# Mutating a nanobody against a Pseudomonas NIPSNAP protein

The target is a NIPSNAP domain-containing protein from Pseudomonas.

Target sequence: MITCHVRYVIDPYQLTEFEAYAKAWLDIVERLGGTHHGYFLPSEGASNIAYCLFSFPSLADYESYRHIALTDPQSTALVESLVQKKFIVSYERSFLRPLLP

Starting nanobody (VHH), numbered sequentially along the chain: EVQLLESGGGEVQPGGSLRLSCAASGFTLSNAEMSWYRQAPGKQREWVSTIFTNGSTYYAESVKGRFTISRDNAKNTLYLQMSSLRAEDTAVYYCATDVDKNGIPVPFFQLYWGQGTLVTVKP

A model of the two together, with the target as the first chain:
């Protein structure tokens, strides 16, 4: 089991667009074989930093998910929206070993 | 415009070594997630290795311990050092990046691919 952590730097004028994008990924990751642990949006502190966590059985399964997503119509529509609007300025991704109950 | 140009492929004997290069232009390579993929004849494209913006590296199990991904930020170039090559490593090798045509990051998607460089490991 491996957990993907992503830290997003968001365009502060497009937080609503990011939120809609993130909400769709909650369903897509689950449908394509992952376990989504949620998005964590700004509350107190930096107004344009968000995080998410999701898990796959292995890095190989995660990479397979990425390939499947390239041809998934729901995923590709989200990517087209992101490329057009540019609401994500940058991101940093890492893989973590989960310690869960 | 984003461009990726692979080189360094060729024929090699089993147990041999090659170093592949991927020259990037149109974006700063160290600000993007960079990966190597390969495709053997008649098979699906397979993930090989990834280097993330923070420098962390990851490998497919089939190449772990034999391949090393690296980058030279001054040359804006990605490398794959391959050693202990086997017949099953024969494939066209592609580098890929997660940016759009203007160099803007698009998480989880490898949007740009090079044309590939052929590695042949003789039986």
């Amino acid at each position: 089991m491996i957990t993907c952590h992503v830290r997003y730097v968001i365009d502060p004028y497009q937080l609503t667009e990011f939120e809609a994008y993130a909400k769709a990924w909650l369903d897509i990751v689950e449908r394509l074989g992952g376990t989504h642990h949620g998005y964590f949006l700004p509350s107190e502190g930096a107004s344009n930093i968000a995080y998410c966590l999701f898990s796959f059985p292995s890095l190989a399964d995660y990479e397979s998910y990425r390939h499947i997503a390239l041809t998934d119509p729901q995923s590709t529509a989200l990517v087209e929206s992101l490329v057009q609007k540019k609401f994500i300025v940058s991101y940093e991704r890492s893989f973590l070993r989960p310690l869960l109950p | 415009e984003v461009q990726l140009l692979e080189s360094g492929g060729g024929e090699v004997q089993p147990g041999g070594s090659l170093r592949l290069s991927c020259a990037a232009s149109g974006f700063t390579l160290s600000n993007a997630e960079m990966s190597w993929y390969r495709q053997a004849p008649g098979k699906q494209r397979e993930w090989v290795s990834t280097i993330f913006t923070n420098g962390s590296t990851y490998y497919a199990e089939s190449v772990k311990g034999r391949f090393t991904i690296s980058r030279d930020n001054a040359k804006n170039t990605l490398y794959l050092q391959m050693s202990s090559l086997r017949a099953e490593d024969t494939a066209v090798y592609y580098c890929a990046t997660d940016v759009d045509k203007n160099g803007i990051p698009v998480p989880f998607f490898q949007l740009y691919w090079g044309q590939g460089t052929l590695v042949t490991v003789k039986p």

All structures and outcomes are computed rather than measured, with each effect judged by comparing predicted interfaces.

## 1. D100T

The D100T mutant ranks worse than the starting design, which remains the incumbent. D100, in the binder's CDR3 loop, rests against target V83, whereas the threonine version cannot be placed reliably on the target. Threonine might seem a better neighbor for valine, so aspartate's charge or its influence on loop shape may matter more than this contact.

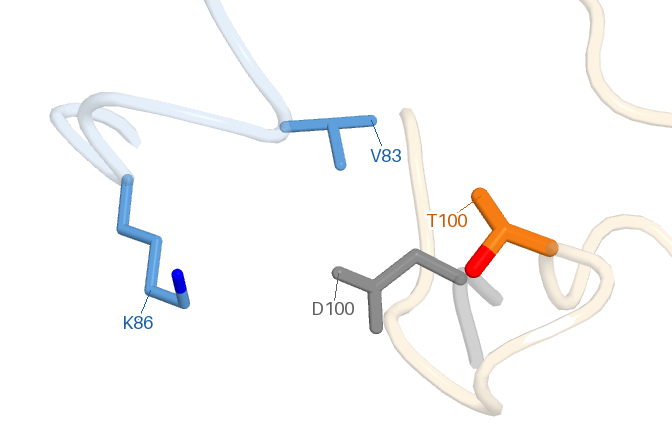
D100T near target V83 and K86, with the old side chain in gray, the new one in orange and target residues in blue. Throughout, dashed lines are the polar contacts of just the one model drawn; some don't hold up in repeat predictions, and the text doesn't count them.

## 2. D98E

Lengthening a CDR3 acid with D98E leaves the ranking about the same. Glutamate keeps the hydrogen bond to target Y91 and gains salt bridges to target R66 and R93, but gives up aspartate's packing against Y91. Losses elsewhere, including the hydrogen bond from binder Y37 to target E63, may offset the new charge pairs. The incumbent stays.

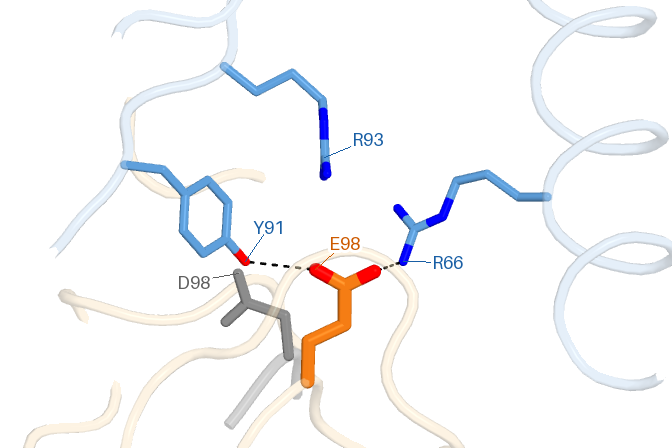
D98E beside target R66, Y91 and R93.

## 3. E33D + Q110Y

E33D + Q110Y comes out roughly level with the incumbent. In CDR1, the shorter D33 preserves the salt bridges to target R66 and R93. In CDR3, Q110 only leans on R66, while tyrosine packs against and hydrogen-bonds to both target E63 and R66. Binder I104 and V106, however, lose touch with target K86 and V79, respectively. Neither mutation is kept.

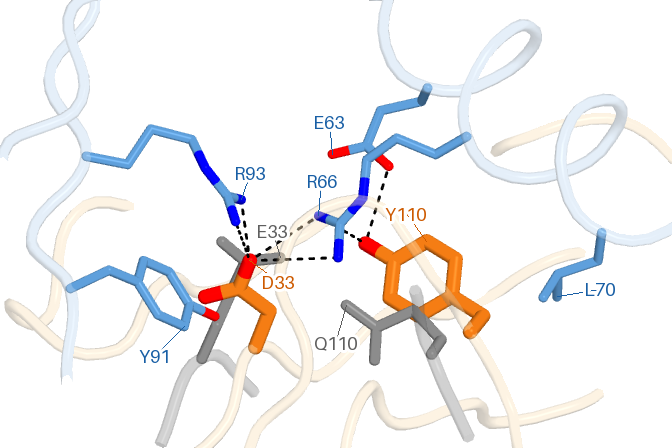
E33D + Q110Y among target E63, R66, L70, Y91 and R93.

## 4. E33D + F52L

With E33D + F52L, the modelled interface improves. D33 now pairs with target R93 alone, and binder D98 picks up a salt bridge to target R66. In CDR2, leucine retains phenylalanine's contact with target F95 but releases R93, which gains a backbone hydrogen bond with binder P107.

The smaller side chains may let the binder's acids settle more favorably around the two arginines, although neither mutation can be credited alone. Both pass into the new incumbent.

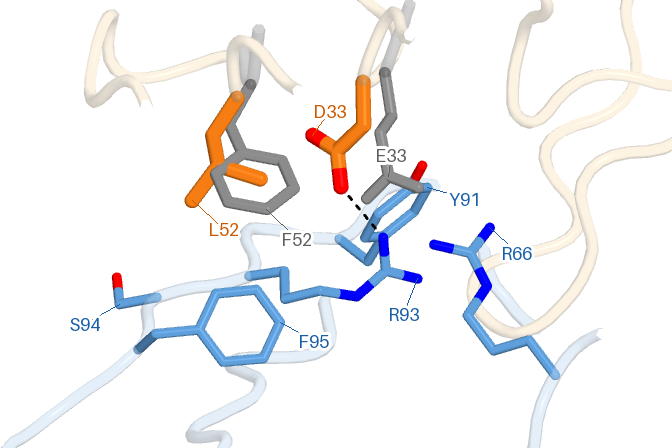
E33D + F52L with target R66, Y91, R93, S94 and F95.

## 5. N54P

N54P, in CDR2, comes out behind in the prediction and is dropped. Asparagine hydrogen-bonds to target E92, while proline merely sits against it, and binder Q110 also loses contact with target R66. Proline has no hydrogen-bond donor and restricts the backbone, either of which could account for the decline.

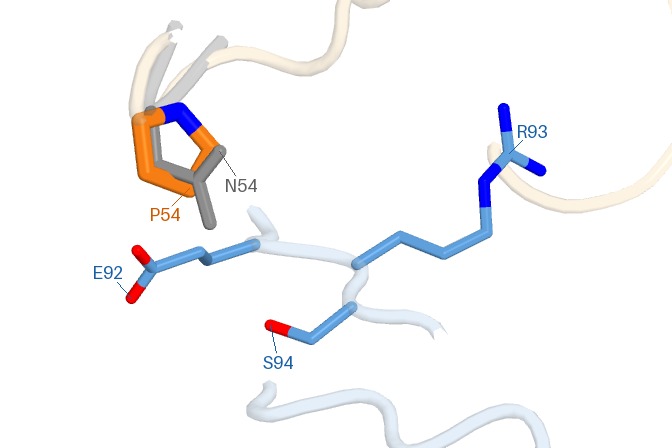
N54P next to target E92, R93 and S94.

## 6. L52G + D98L

The double mutant L52G + D98L ranks worse, so the incumbent stands. Glycine removes the side chain that meets target F95. Leucine at 98 removes the carboxylate that pairs with target R66 and R93 and hydrogen-bonds to target Y91. Either loss could be costly, but the predicted complex is too uncertain to show what replaces these contacts.

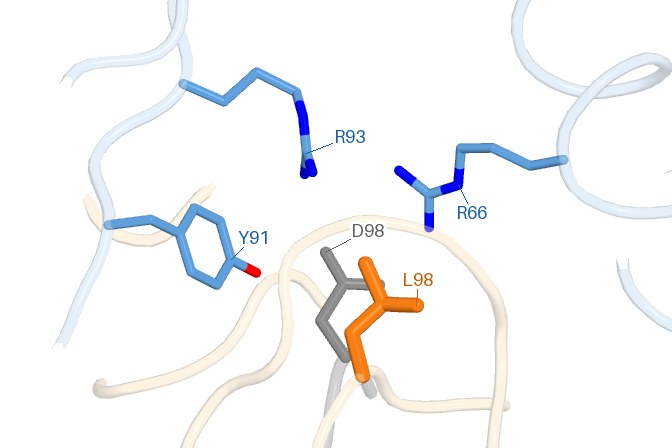
D98L facing target R66, Y91 and R93.

## 7. V106F + P107M

The modelled interface deteriorates with V106F + P107M, and both are discarded. In the incumbent's CDR3, V106 touches target V79, while P107 lies against target Y91 and makes a backbone hydrogen bond to target R93. The mutant has no dependable binding geometry. Two larger side chains may crowd this stretch of the loop, though their effects cannot be separated.

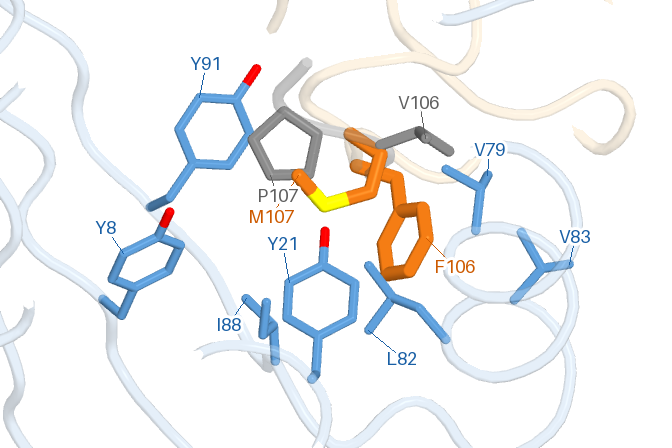
V106F + P107M amid target residues including Y8, V79, L82, I88 and Y91.

## 8. L52F + D98E

L52F + D98E makes no appreciable difference to the ranking, and the incumbent is retained. F52 again touches both target R93 and F95, while binder P107 loses its backbone hydrogen bond to R93. E98 maintains the salt bridges to target R66 and R93 and the hydrogen bond to target Y91. As in mutant 2, position 98 appears to accept either acid.

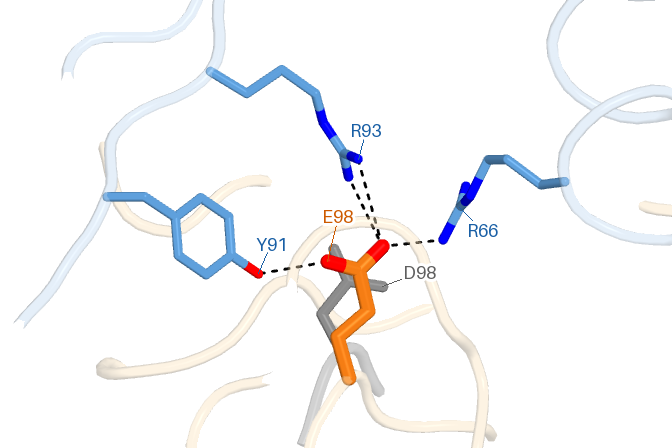
D98E with target R66, Y91 and R93 around it.

## 9. L52I + N54F

Changing CDR2 with L52I + N54F puts the design behind in the prediction, and its placement on the target is uncertain. Isoleucine branches closer to the backbone than leucine and may fit less well against target F95. Phenylalanine cannot reproduce the hydrogen bond from N54 to target E92. Either could be responsible, and neither is carried forward.

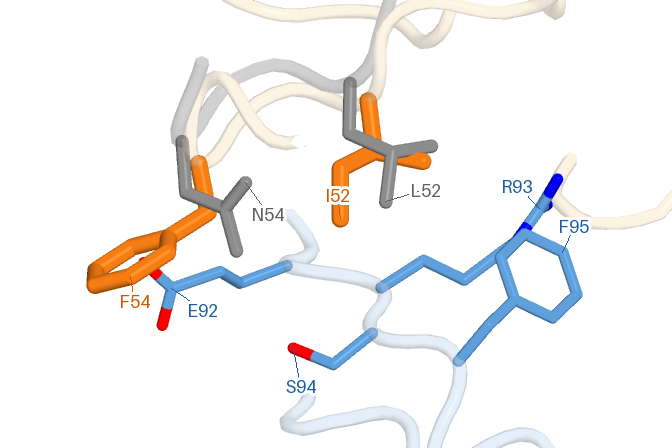
L52I + N54F alongside target E92, R93, S94 and F95.

## 10. Y58R + F108L

Y58R + F108L ranks worse and is set aside. Y58, in CDR2, contacts target L59 and F95 and hydrogen-bonds to the F95 backbone. F108, in CDR3, meets the rings of target W25 and F54. No trustworthy arrangement emerges for the mutant. A charged arginine may suit the hydrophobic neighbors of position 58 poorly, but the paired mutation leaves this unproven.

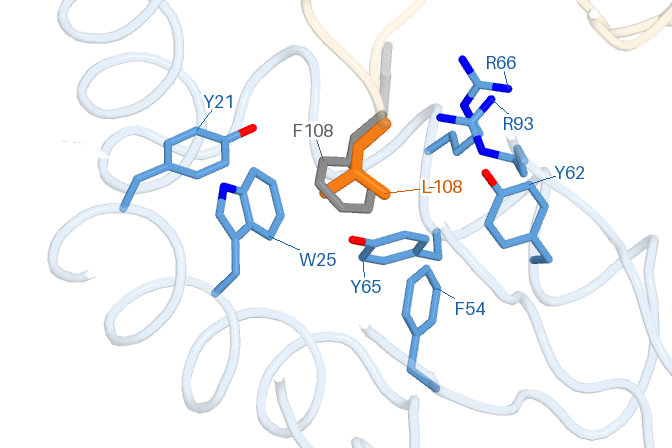
F108L among target residues including W25, F54, Y62 and R66.

## 11. N54K + D98I

N54K + D98I falls far behind the incumbent and is rejected. Lysine could in principle pair with target E92, but the prediction gives no reliable structure in which to check this. Isoleucine cannot replace the polar bonds from D98 to target R66, R93 and Y91. Together with mutant 6, this suggests that position 98 needs its acid, although both mutants carry a second mutation.

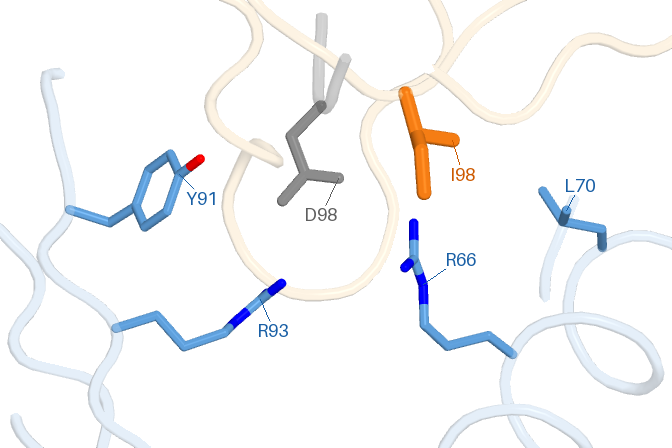
D98I near target R66, L70, Y91 and R93.

## 12. D100G

D100G ranks worse, leaving the incumbent unchanged. D100 only grazes target V83 here, yet with glycine the binder's position becomes doubtful. So faint a contact does not explain the result. Added flexibility in CDR3 or the lost negative charge might.

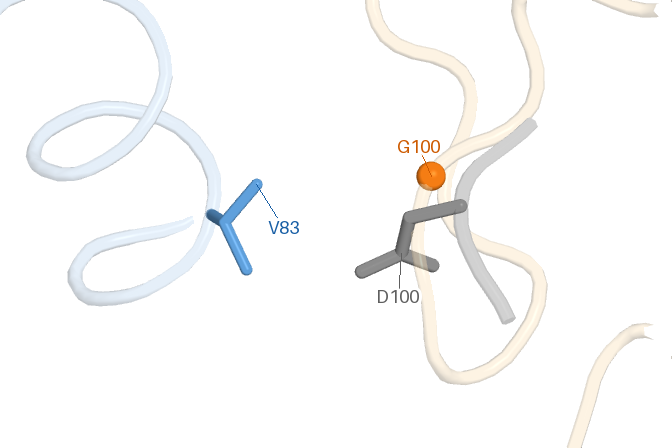
D100G beside target V83.

## 13. D33W

With D33W the modelled interface deteriorates sharply, so aspartate stays. The mutation removes the charge that pairs with target R93 and puts a large indole in place of a short acid. The mutant cannot be positioned with confidence, and lost charge pairing and crowding are both plausible causes.

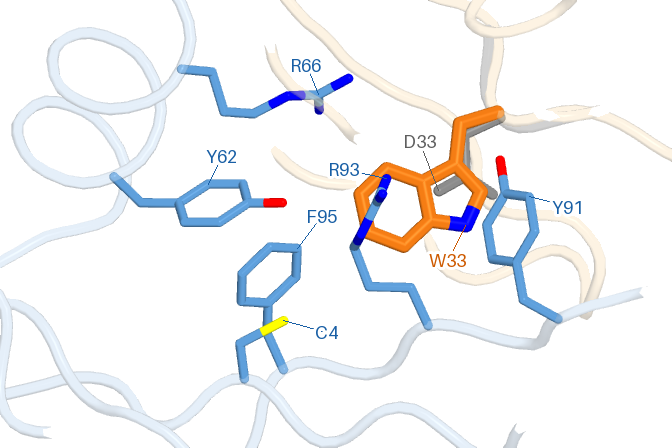
D33W laid onto the earlier design's pose, near target Y62, R66, Y91, R93 and F95.

## 14. I104V

I104V comes out ahead in the prediction and becomes the incumbent. In CDR3, isoleucine touches target V83 and K86, while valine, one carbon smaller, touches only K86. Framework residue W47 of the binder also loses contact with target L59. These losses do not explain the gain, though a smaller hydrophobic side chain may let the loop sit more comfortably.

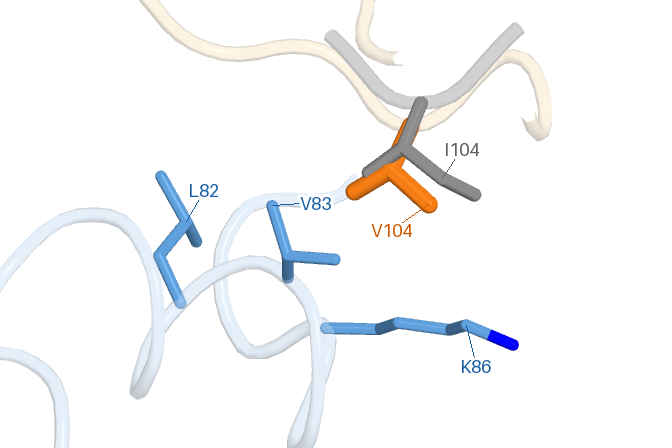
I104V next to target L82, V83 and K86.

## 15. F108A

The F108A mutant ranks far better and takes over as the incumbent. Before the mutation, F108 reaches target V6, Y8 and F54 and makes a backbone hydrogen bond to target R66. Alanine touches only target W25. Its binder neighbor F109 exchanges contact with W25 for target T76, and binder N54 gains a hydrogen bond to the backbone of target R93.

One reading is that the phenylalanine ring is too bulky for this site, and that removing it lets the rest of the binder seat better. A side chain with many contacts is not necessarily a helpful one.

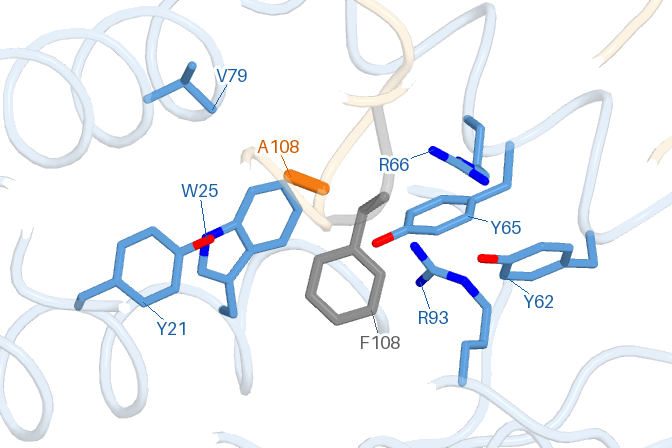
F108A surrounded by target residues including Y21, W25, Y62, Y65 and R66.

## 16. D100G

Applied to the new incumbent, D100G again ranks worse and is not kept. This time the complex can be interpreted: aspartate packs against target V83, whereas glycine scarcely reaches it. Lost packing may contribute, but threonine also ranks worse at this position, suggesting that aspartate supplies something beyond bulk.

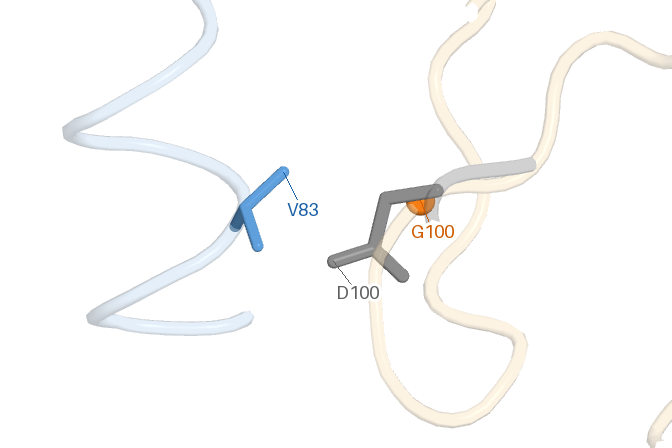
D100G and the nearby target residue V83.

## 17. L52E

L52E comes out far behind in the prediction, and leucine is retained. Both side chains lie against target R93 and F95, but glutamate forms no salt bridge with the arginine. Binder Y58 also loses its packing and hydrogen bond with target E63, and binder N54 its bond to the R93 backbone. The likely cost is a carboxylate partly shielded from water beside an aromatic ring, without a compensating charge pair.

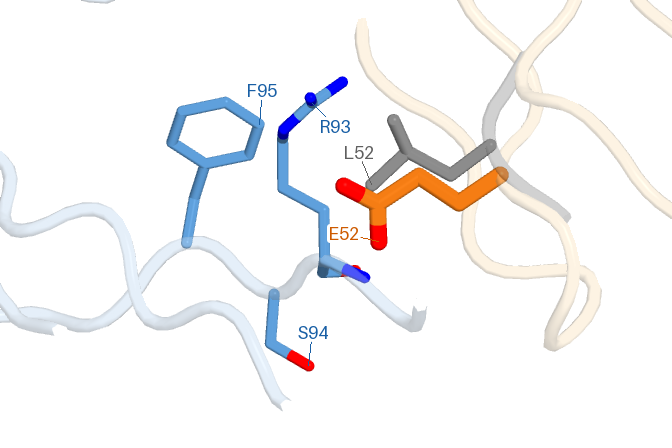
L52E against target R93, S94 and F95.

## 18. D33W

Repeating D33W in this background gives a mutant that ranks far worse, and the incumbent holds. Here D33 packs against target Y91 and makes a backbone hydrogen bond to it, besides pairing with target R93. Tryptophan again yields no credible binding arrangement, supporting the inference that this site suits a compact acid.

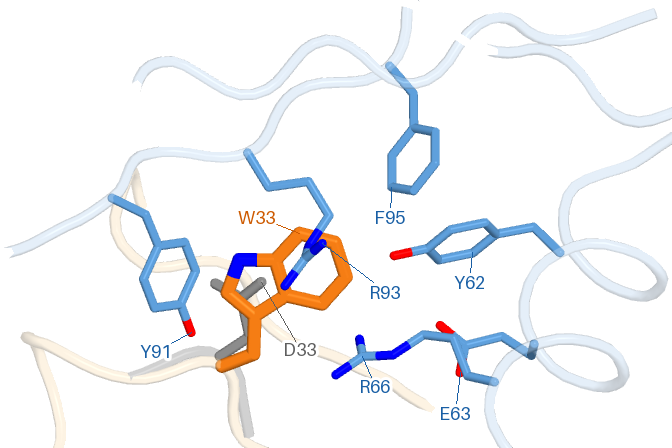
D33W superimposed on the earlier design's pose, with target Y62, E63, R66, Y91, R93 and F95.

## 19. P107A + L111W

The modelled interface improves with the CDR3 pair P107A + L111W, and both are kept. A107 gives up proline's contacts with target Y8 and I88, but retains the packing against target Y91 and the backbone hydrogen bond to target R93. Where L111 just brushes target V79, tryptophan spreads across target L70, T76 and V79. Binder F109 gains contacts with target W25 and R66, and binder W113 with L70.

Broader coverage of this largely hydrophobic helical surface is a plausible explanation, although the contribution of each mutation is unresolved.

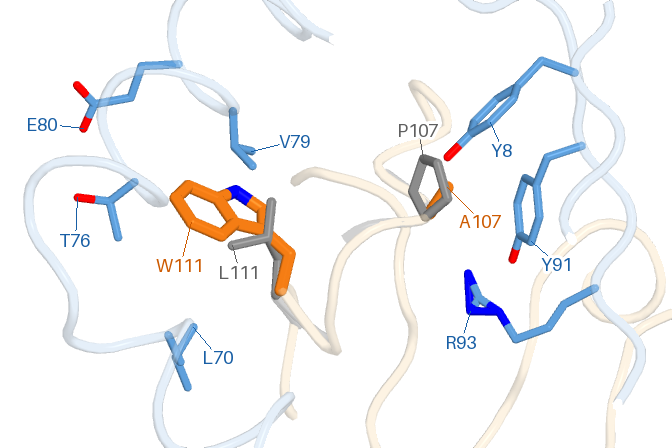
P107A + L111W with target residues including Y8, L70, T76, V79, Y91 and R93.

## The resulting design and the target's preferences

The best design overall carries E33D + F52L + I104V + P107A + F108A + L111W. It ranks far better than the start, and its interface is predicted with confidence.

Final sequence: EVQLLESGGGEVQPGGSLRLSCAASGFTLSNADMSWYRQAPGKQREWVSTILTNGSTYYAESVKGRFTISRDNAKNTLYLQMSSLRAEDTAVYYCATDVDKNGVPVAAFQWYWGQGTLVTVKP

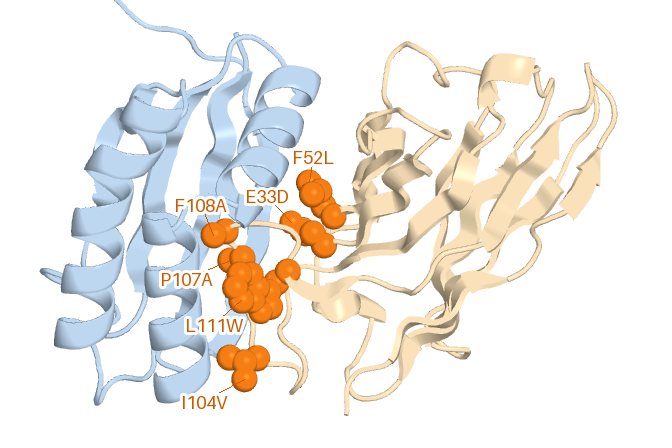
The whole final complex, with the target in pale blue, the binder in pale orange and side chains that differ from the start as orange spheres.

The predictions favor acids facing target R66 and R93. Binder D33 pairs with R93, and binder D98 pairs with both arginines while hydrogen-bonding to target Y91. Glutamate appears tolerable at either position. Tryptophan at 33 is strongly disfavored, and both mutants with a hydrophobic residue at 98 fall behind.

Around target F95, they favor uncharged packing from binder L52 and Y58, with the tyrosine also hydrogen-bonding to target E63. An acid at binder position 52 is best avoided, despite the neighboring arginine.

Along the target helices bearing L70, T76 and V79, the favored design presents broad aromatic side chains: F109, W111 and framework W113, none of them tested in isolation. Binder positions 104, 106, 107 and 108 instead carry small hydrophobic residues. The evidence is strongest for alanine at 108, beside target W25, while enlarging 106 and 107 together is disfavored.

Finally, the predictions favor keeping binder N54 and D100, even though their contacts are modest. Every mutant that replaces either one ranks worse, including those with only proline at 54 or only glycine or threonine at 100.